Interviewer: The target is a phosphohydrolase from Chromobacteriaceae: MRSAFVQTASGRYLDVQDPQPDDIDIADIAHHLAHLCRFGGACRQYYSEAEHAVRMAEILPPRLKLAGLLYGAAKAYAGEAVRPGGRPVRAATQADGGGGGALRPAPVGRRQGRAGDGRRRLLATERRDLMPPDNIEWPILTGVQPLAERIWPMTIAQALASFCAVYEQCRAWSSSAQIRLRQPSVR

The starting minibinder is: PKVNVRSFERFYVVEFKGLAILFEKRNGEFELHMYYPEYLYDELKEELKKEGFDLYKKDGKVYLKKLNQ

Predicted complex (target, then binder):
Amino acid sequence: MRSAFVQTASGRYLDVQDPQPDDIDIADIAHHLAHLCRFGGACRQYYSEAEHAVRMAEILPPRLKLAGLLYGAAKAYAGEAVRPGGRPVRAATQADGGGGGALRPAPVGRRQGRAGDGRRRLLATERRDLMPPDNIEWPILTGVQPLAERIWPMTIAQALASFCAVYEQCRAWSSSAQIRLRQPSVR
Amino acid sequence: PKVNVRSFERFYVVEFKGLAILFEKRNGEFELHMYYPEYLYDELKEELKKEGFDLYKKDGKVYLKKLNQ
């Protein structure tokens, strides 16, 4: 077995090829994604993976918002950075509503047309507003209309705060659903 | 203001001098999640106090709490 350790913002070391649940911290994920440039830094302005996650969650239906927020969380641990003694590994955080989920492939739902349409529309919007102009067709964007609202990228602190806000809202909705099943009537 | 604080149930996000500083709720207290330049501690504490927050140290760790106004 080959180990590939990365240091997190909290100072912990995580083996990205054999991550343990106790090594995963949503605060590390939020911090790392807010400091990672989307598209490898090719955008014309700073545009973070955290902001992308927030915008993904924004366009998804409620039941998918947490999964959408965390879909790219593996990049928090397996981004472009050089890693001691290892090669990059793919990892994904499972959205489970309990917080701090394990690093494993997150199901985006098979055949979720609305989620897939939203993702492609966001990608088209990001290309329009943030990427260098070019004449190359991106096959994934064929026939896709961008969202109407222009992206004005957030700062690192704004993206971090927005990520945390969405995370709490999604957890509150999950907790409210659990609590509502057992909660007494409210006046 | 020289510092901006965004408050959530489990987090405070503090923006100060271009830094994005995260505090996470642990055992009832909001603990500093990541490293920040320690030479900024006194200035950050002073600016946070103006915004109704106290930055404090306990057992070798740094914490943030909201003061009563």
């Amino acid at each position: 077995m080959r180990s590939a350790f990365v240091q997190t913002a909290s100072g912990r070391y995580l083996d990205v090829q054999d991550p343990q649940p106790d090594d995963i911290d949503i605060a590390d994920i939020a911090h790392h994604l807010a400091h990672l440039c989307r598209f490898g830094g090719a955008c014309r302005q700073y545009y973070s993976e955290a902001e992308h996650a927030v915008r993904m969650a924004e366009i998804l239906p409620p039941r998918l918002k947490l999964a959408g927020l965390l879909y790219g969380a593996a990049k928090a641990y397996a981004g472009e950075a050089v890693r001691p003694g290892g090669r990059p590994v793919r990892a994904a955080t499972q959205a489970d509503g309990g917080g701090g989920g394990a690093l494993r492939p997150a199901p985006v739902g098979r055949r979720q047309g609305r989620a897939g349409d939203g993702r492609r529309r966001l990608l088209a919007t990001e290309r329009r507003d943030l990427m260098p102009p070019d004449n190359i067709e991106w096959p994934i964007l064929t026939g896709v209309q961008p969202l109407a609202e222009r992206i004005w990228p957030m700062t690192i602190a704004q993206a971090l705060a927005s990520f945390c806000a969405v995370y709490e809202q999604c957890r509150a909705w999950s907790s409210s659903a659990q609590i509502r099943l057992r909660q007494p009537s409210v006046r | 203001p020289k510092v901006n604080v965004r408050s959530f149930e489990r987090f405070y996000v503090v923006e100060f001098k271009g830094l994005a500083i995260l505090f996470e709720k642990r055992n009832g207290e909001f603990e500093l999640h990541m490293y920040y330049p320690e030479y900024l501690y006194d200035e950050l504490k002073e600016e946070l106090k103006k915004e109704g927050f106290d930055l404090y140290k306990k057992d070798g760790k740094v914490y943030l709490k909201k003061l009563n106004q």

How does it sit?

Designer: Its strands lie against a target helix, with binder R6, F11, V13, E15 and A20 covering the stretch from target I156 to E168. Binder L22 bridges target L160 and A27, while binder H33 and M34 reach a patch around target S10, D28 and H31. All structures and binding changes here come from computational prediction, not measurement.

Interviewer: Does F to G at position 8 leave the target bound more firmly?

Designer: Yes, more firmly in the prediction, so this candidate becomes the running best. Loop residue F8 rests on target A161 and A165, whereas glycine only grazes target E168. Binder F11 now picks up both alanines, suggesting that removing one ring lets another settle in.

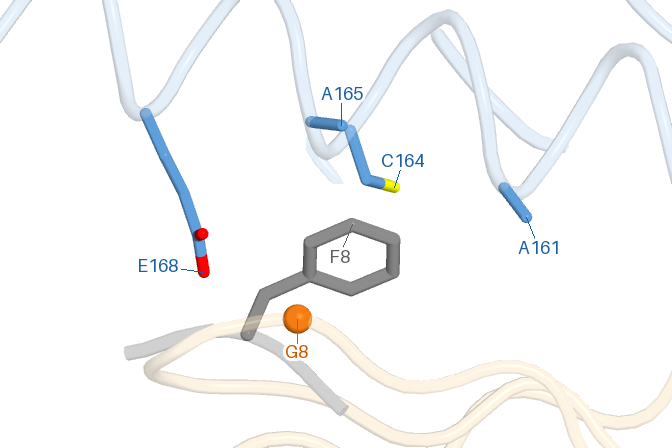
F to G at position 8 near target A161 and A165, with the old side chain gray, the new orange and target residues blue. Only one of the repeated predictions is pictured each time, with dashes for its possible hydrogen bonds; some don't hold up in repeat predictions, and the text doesn't count them.

Interviewer: Could R to Y at position 6 give a tighter hold?

Designer: Yes, a tighter predicted hold, and the mutation carries forward. Both side chains reach from the first strand to target A157, Q158 and A161, but a flat ring probably covers the small alanines better. Binder E15 also gains a hydrogen bond to target T155.

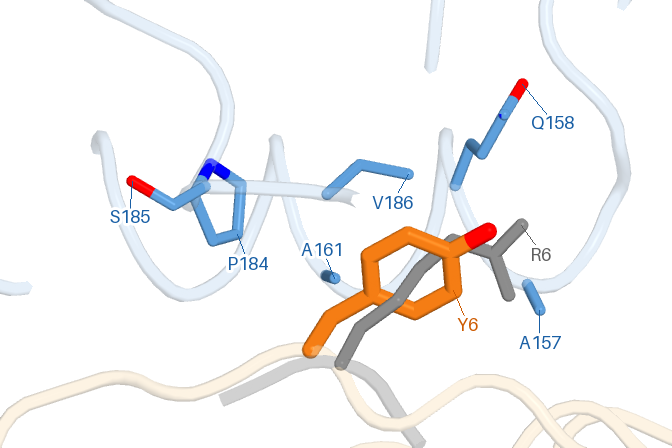
R to Y at position 6, with target A157, Q158 and A161.

Interviewer: Does G to I at position 8 improve binding?

Designer: No, it is predicted to bind worse. Isoleucine adds contact with target A161, C164 and A165, but binder E9 and R10 lose their backbone hydrogen bonds to target E168. Bulk here seems to disturb how the loop sits.

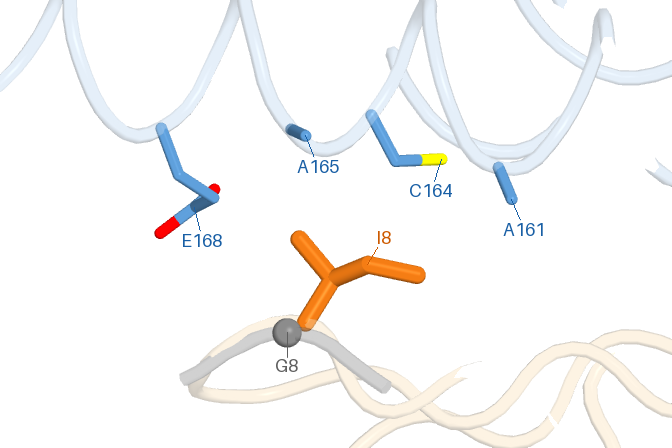
G to I at position 8, with target A161, C164, A165 and E168.

Interviewer: Is M to T at position 34 beneficial, detrimental or neutral?

Designer: Neutral, as modelled, so methionine stays. This loop position keeps target H31 and loses target A9, a contact that apparently contributes little.

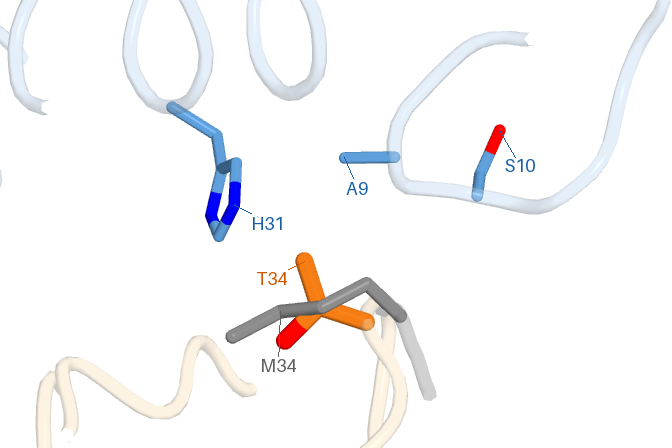
M to T at position 34, with target A9, S10 and H31.

Interviewer: I'm curious whether E to D at position 9 holds the target more firmly than the running best does.

Designer: No, just as firmly by prediction, and E9 stays. Either loop residue puts a negative charge near target E168 and bonds to it through the backbone, so shortening the side chain changes little.

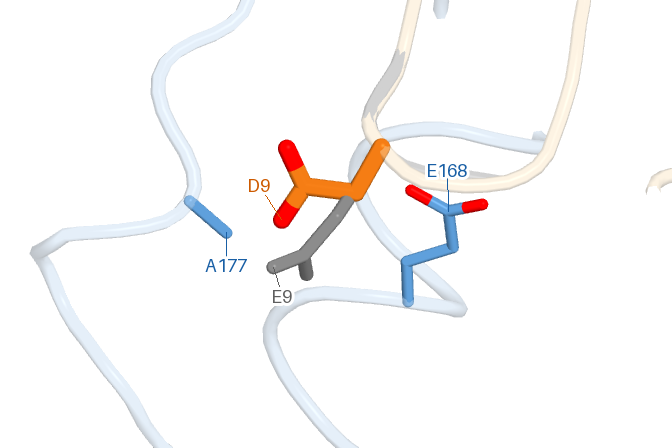
E to D at position 9, with the old binder laid onto the new pose beside target E168.

Interviewer: Could V to Q at position 5 tighten the grip?

Designer: No, the computed grip is looser. Neither residue makes steady contact with the target, yet the binder's two backbone bonds to target E168 disappear, and binder F11 leaves target A161. Valine favors strands and may support this one, but the contacts don't settle the cause.

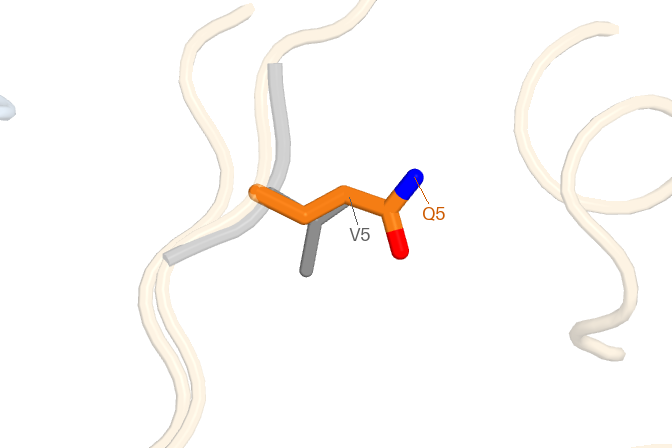
V to Q at position 5, with no target residue close enough to draw.

Interviewer: Does V to M at position 13 make it bind better?

Designer: No, predicted binding is far worse. Valine on the second strand nestles against target A157, L160 and A161. With methionine, the binder cannot be placed reliably, so I can only infer that the longer side chain doesn't fit.

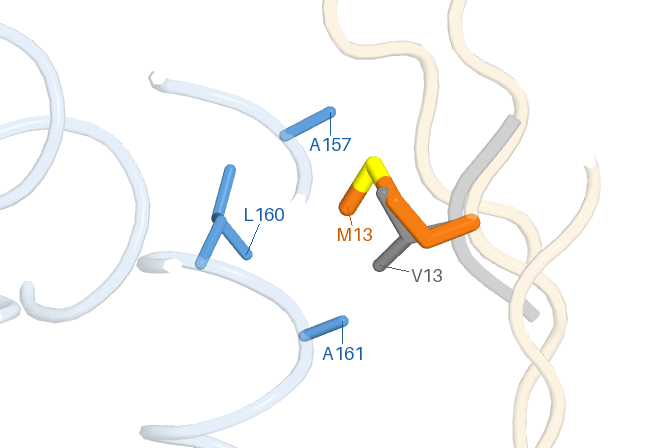
V to M at position 13, with target A157, L160 and A161.

Interviewer: Which label fits R to G at position 10: beneficial, detrimental or neutral?

Designer: Detrimental, in the prediction. Arginine's backbone bonds to target E168, while glycine makes no lasting contact. Binder E9 and F11 also let go of that glutamate, perhaps because another glycine makes the loop too flexible.

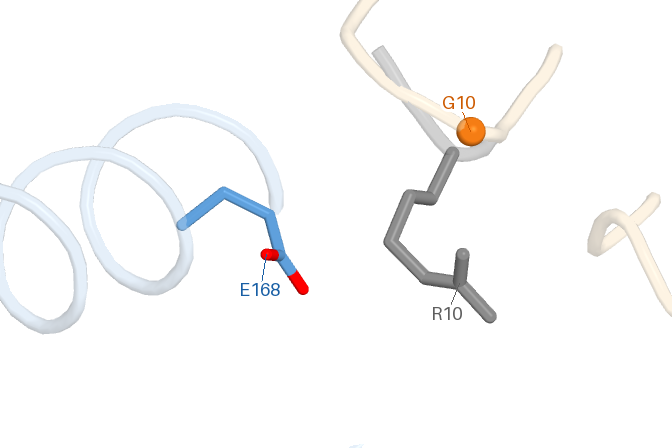
R to G at position 10, with target E168.

Interviewer: Is the target bound more firmly with S to E at position 7?

Designer: No, about as firmly, as computed, so serine stays. Neither residue engages the target steadily from this strand position. The loop's backbone bonds to target E168 give way to a salt bridge from binder R10. The same exchange accompanies binder I8 and Q5, so it cannot alone explain their setbacks.

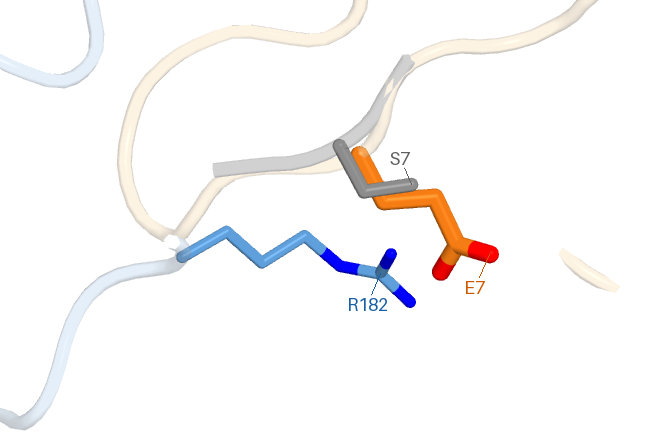
S to E at position 7, with target R182.

Interviewer: Could G to Y at position 8 strengthen the hold?

Designer: No, the modelled hold loosens. Tyrosine touches target A165, and both backbone bonds to target E168 go. Glycine outranks phenylalanine, isoleucine and tyrosine here, suggesting that room or backbone freedom matters more than added contact.

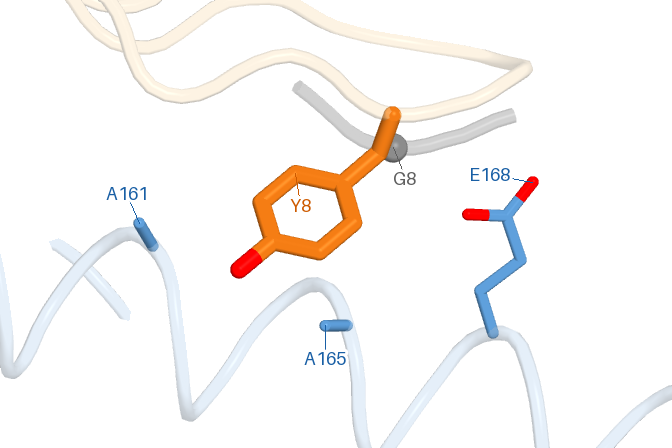
G to Y at position 8, with target A161, A165 and E168.

Interviewer: Does binding go up with F to I at position 11?

Designer: No, predicted binding falls sharply. From the second strand, the ring spans target A161, C164, A165 and E168. Isoleucine keeps only C164, probably lacking the breadth to cover this helix face.

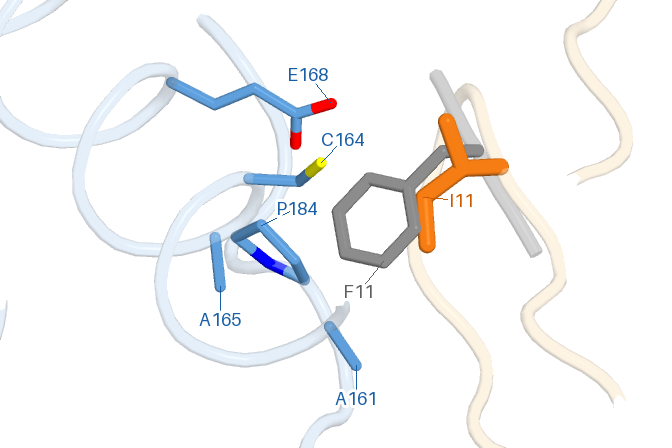
F to I at position 11, with target A161, C164, A165 and E168.

Interviewer: How would you label R to Y at position 26?

Designer: Neutral by prediction, so arginine stays. In the running best, this third-strand residue sits near target R12, also positive. Tyrosine removes that pairing but finds no steady contact of its own.

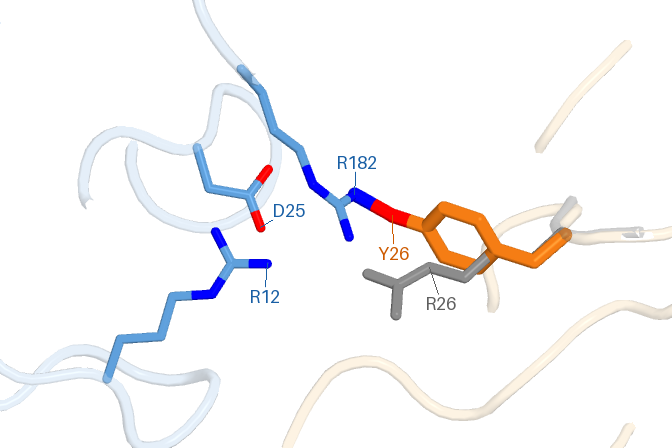
R to Y at position 26, with target R12 and D25.

Interviewer: Does Y to Q at position 6 secure the target more firmly?

Designer: No, far less firmly, as modelled. Glutamine keeps target Q158 and A161 but loses A157, and binder E15 loses its bond to target T155. As with arginine, a flexible polar chain seems a poor substitute for the ring.

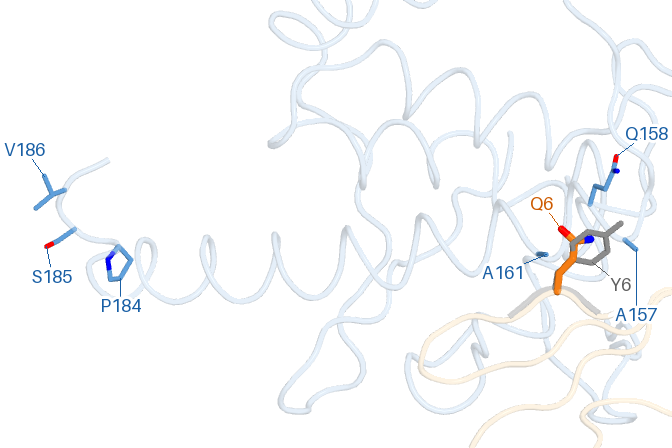
Y to Q at position 6, with target A157, Q158 and A161.

Interviewer: Could E to V at position 24 give a tighter hold?

Designer: Yes, the predicted hold tightens, making this candidate the running best. Glutamate on the third strand lies against target A27, close to the negative target D25. Valine merely brushes A27, but binder R26 gains a salt bridge with target D25, and binder L22 gains contact with target L160. Relief of charge repulsion is the likely reason.

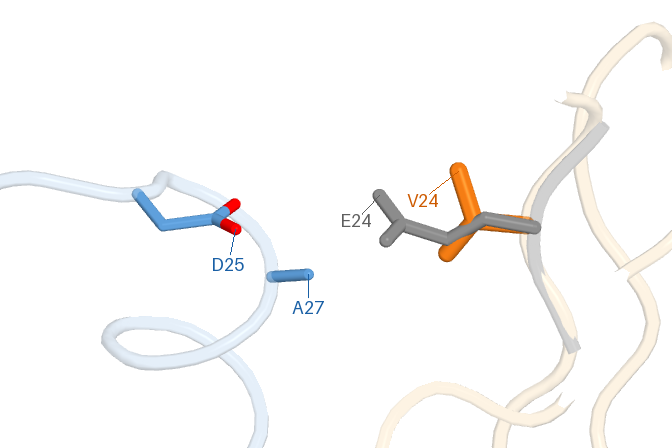
E to V at position 24, with target D25 and A27.

Interviewer: Does E to P at position 15 improve binding?

Designer: No, it is expected to bind worse. Proline keeps the contact with target A157 but loses the hydrogen bond to target T155. Lacking a backbone NH, it may also strain the second strand.

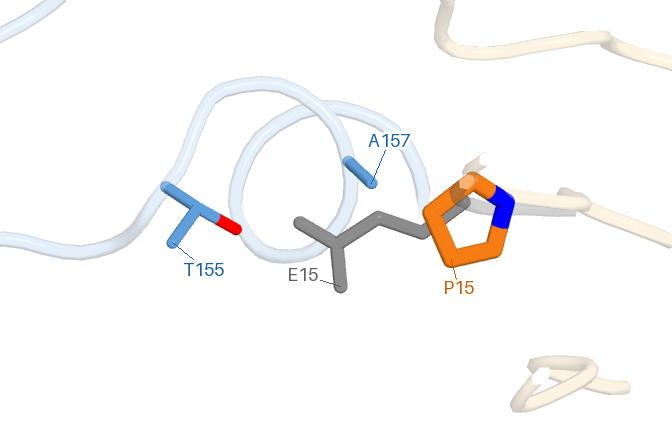
E to P at position 15, with target T155 and A157.

Interviewer: Which candidate ranks highest overall?

Designer: The one combining Y6, G8 and V24, predicted to bind far better than the start, with a confidently modelled interface: PKVNVYSGERFYVVEFKGLAILFVKRNGEFELHMYYPEYLYDELKEELKKEGFDLYKKDGKVYLKKLNQ

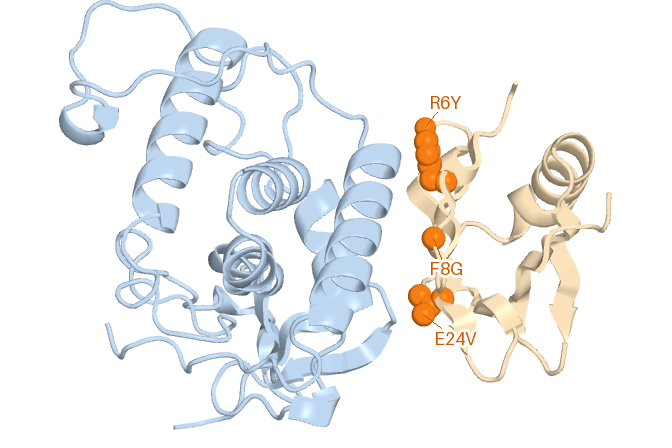
The whole final complex, with the target pale blue, the binder pale orange and side chains that differ from the start as orange spheres.

Interviewer: What does this target want from a binder?

Designer: The predictions favor close, largely nonpolar coverage of the target helix around A157, A161 and A165. On the binder, that means aromatic rings at 6 and 11, a compact valine at 13 and glycine at 8. They also favor keeping V5, R10 and E15, the last bonding to target T155, and an uncharged residue at 24 beside target D25. Binder A20, L22 and H33 make contacts too, but no candidate varies them, while positions 7, 9, 26 and 34 each tolerate the one substitution tried.

The predictions argue against bulk at 8, a longer side chain at 13, losing either ring, glycine at 10, proline at 15 and a negative charge at 24.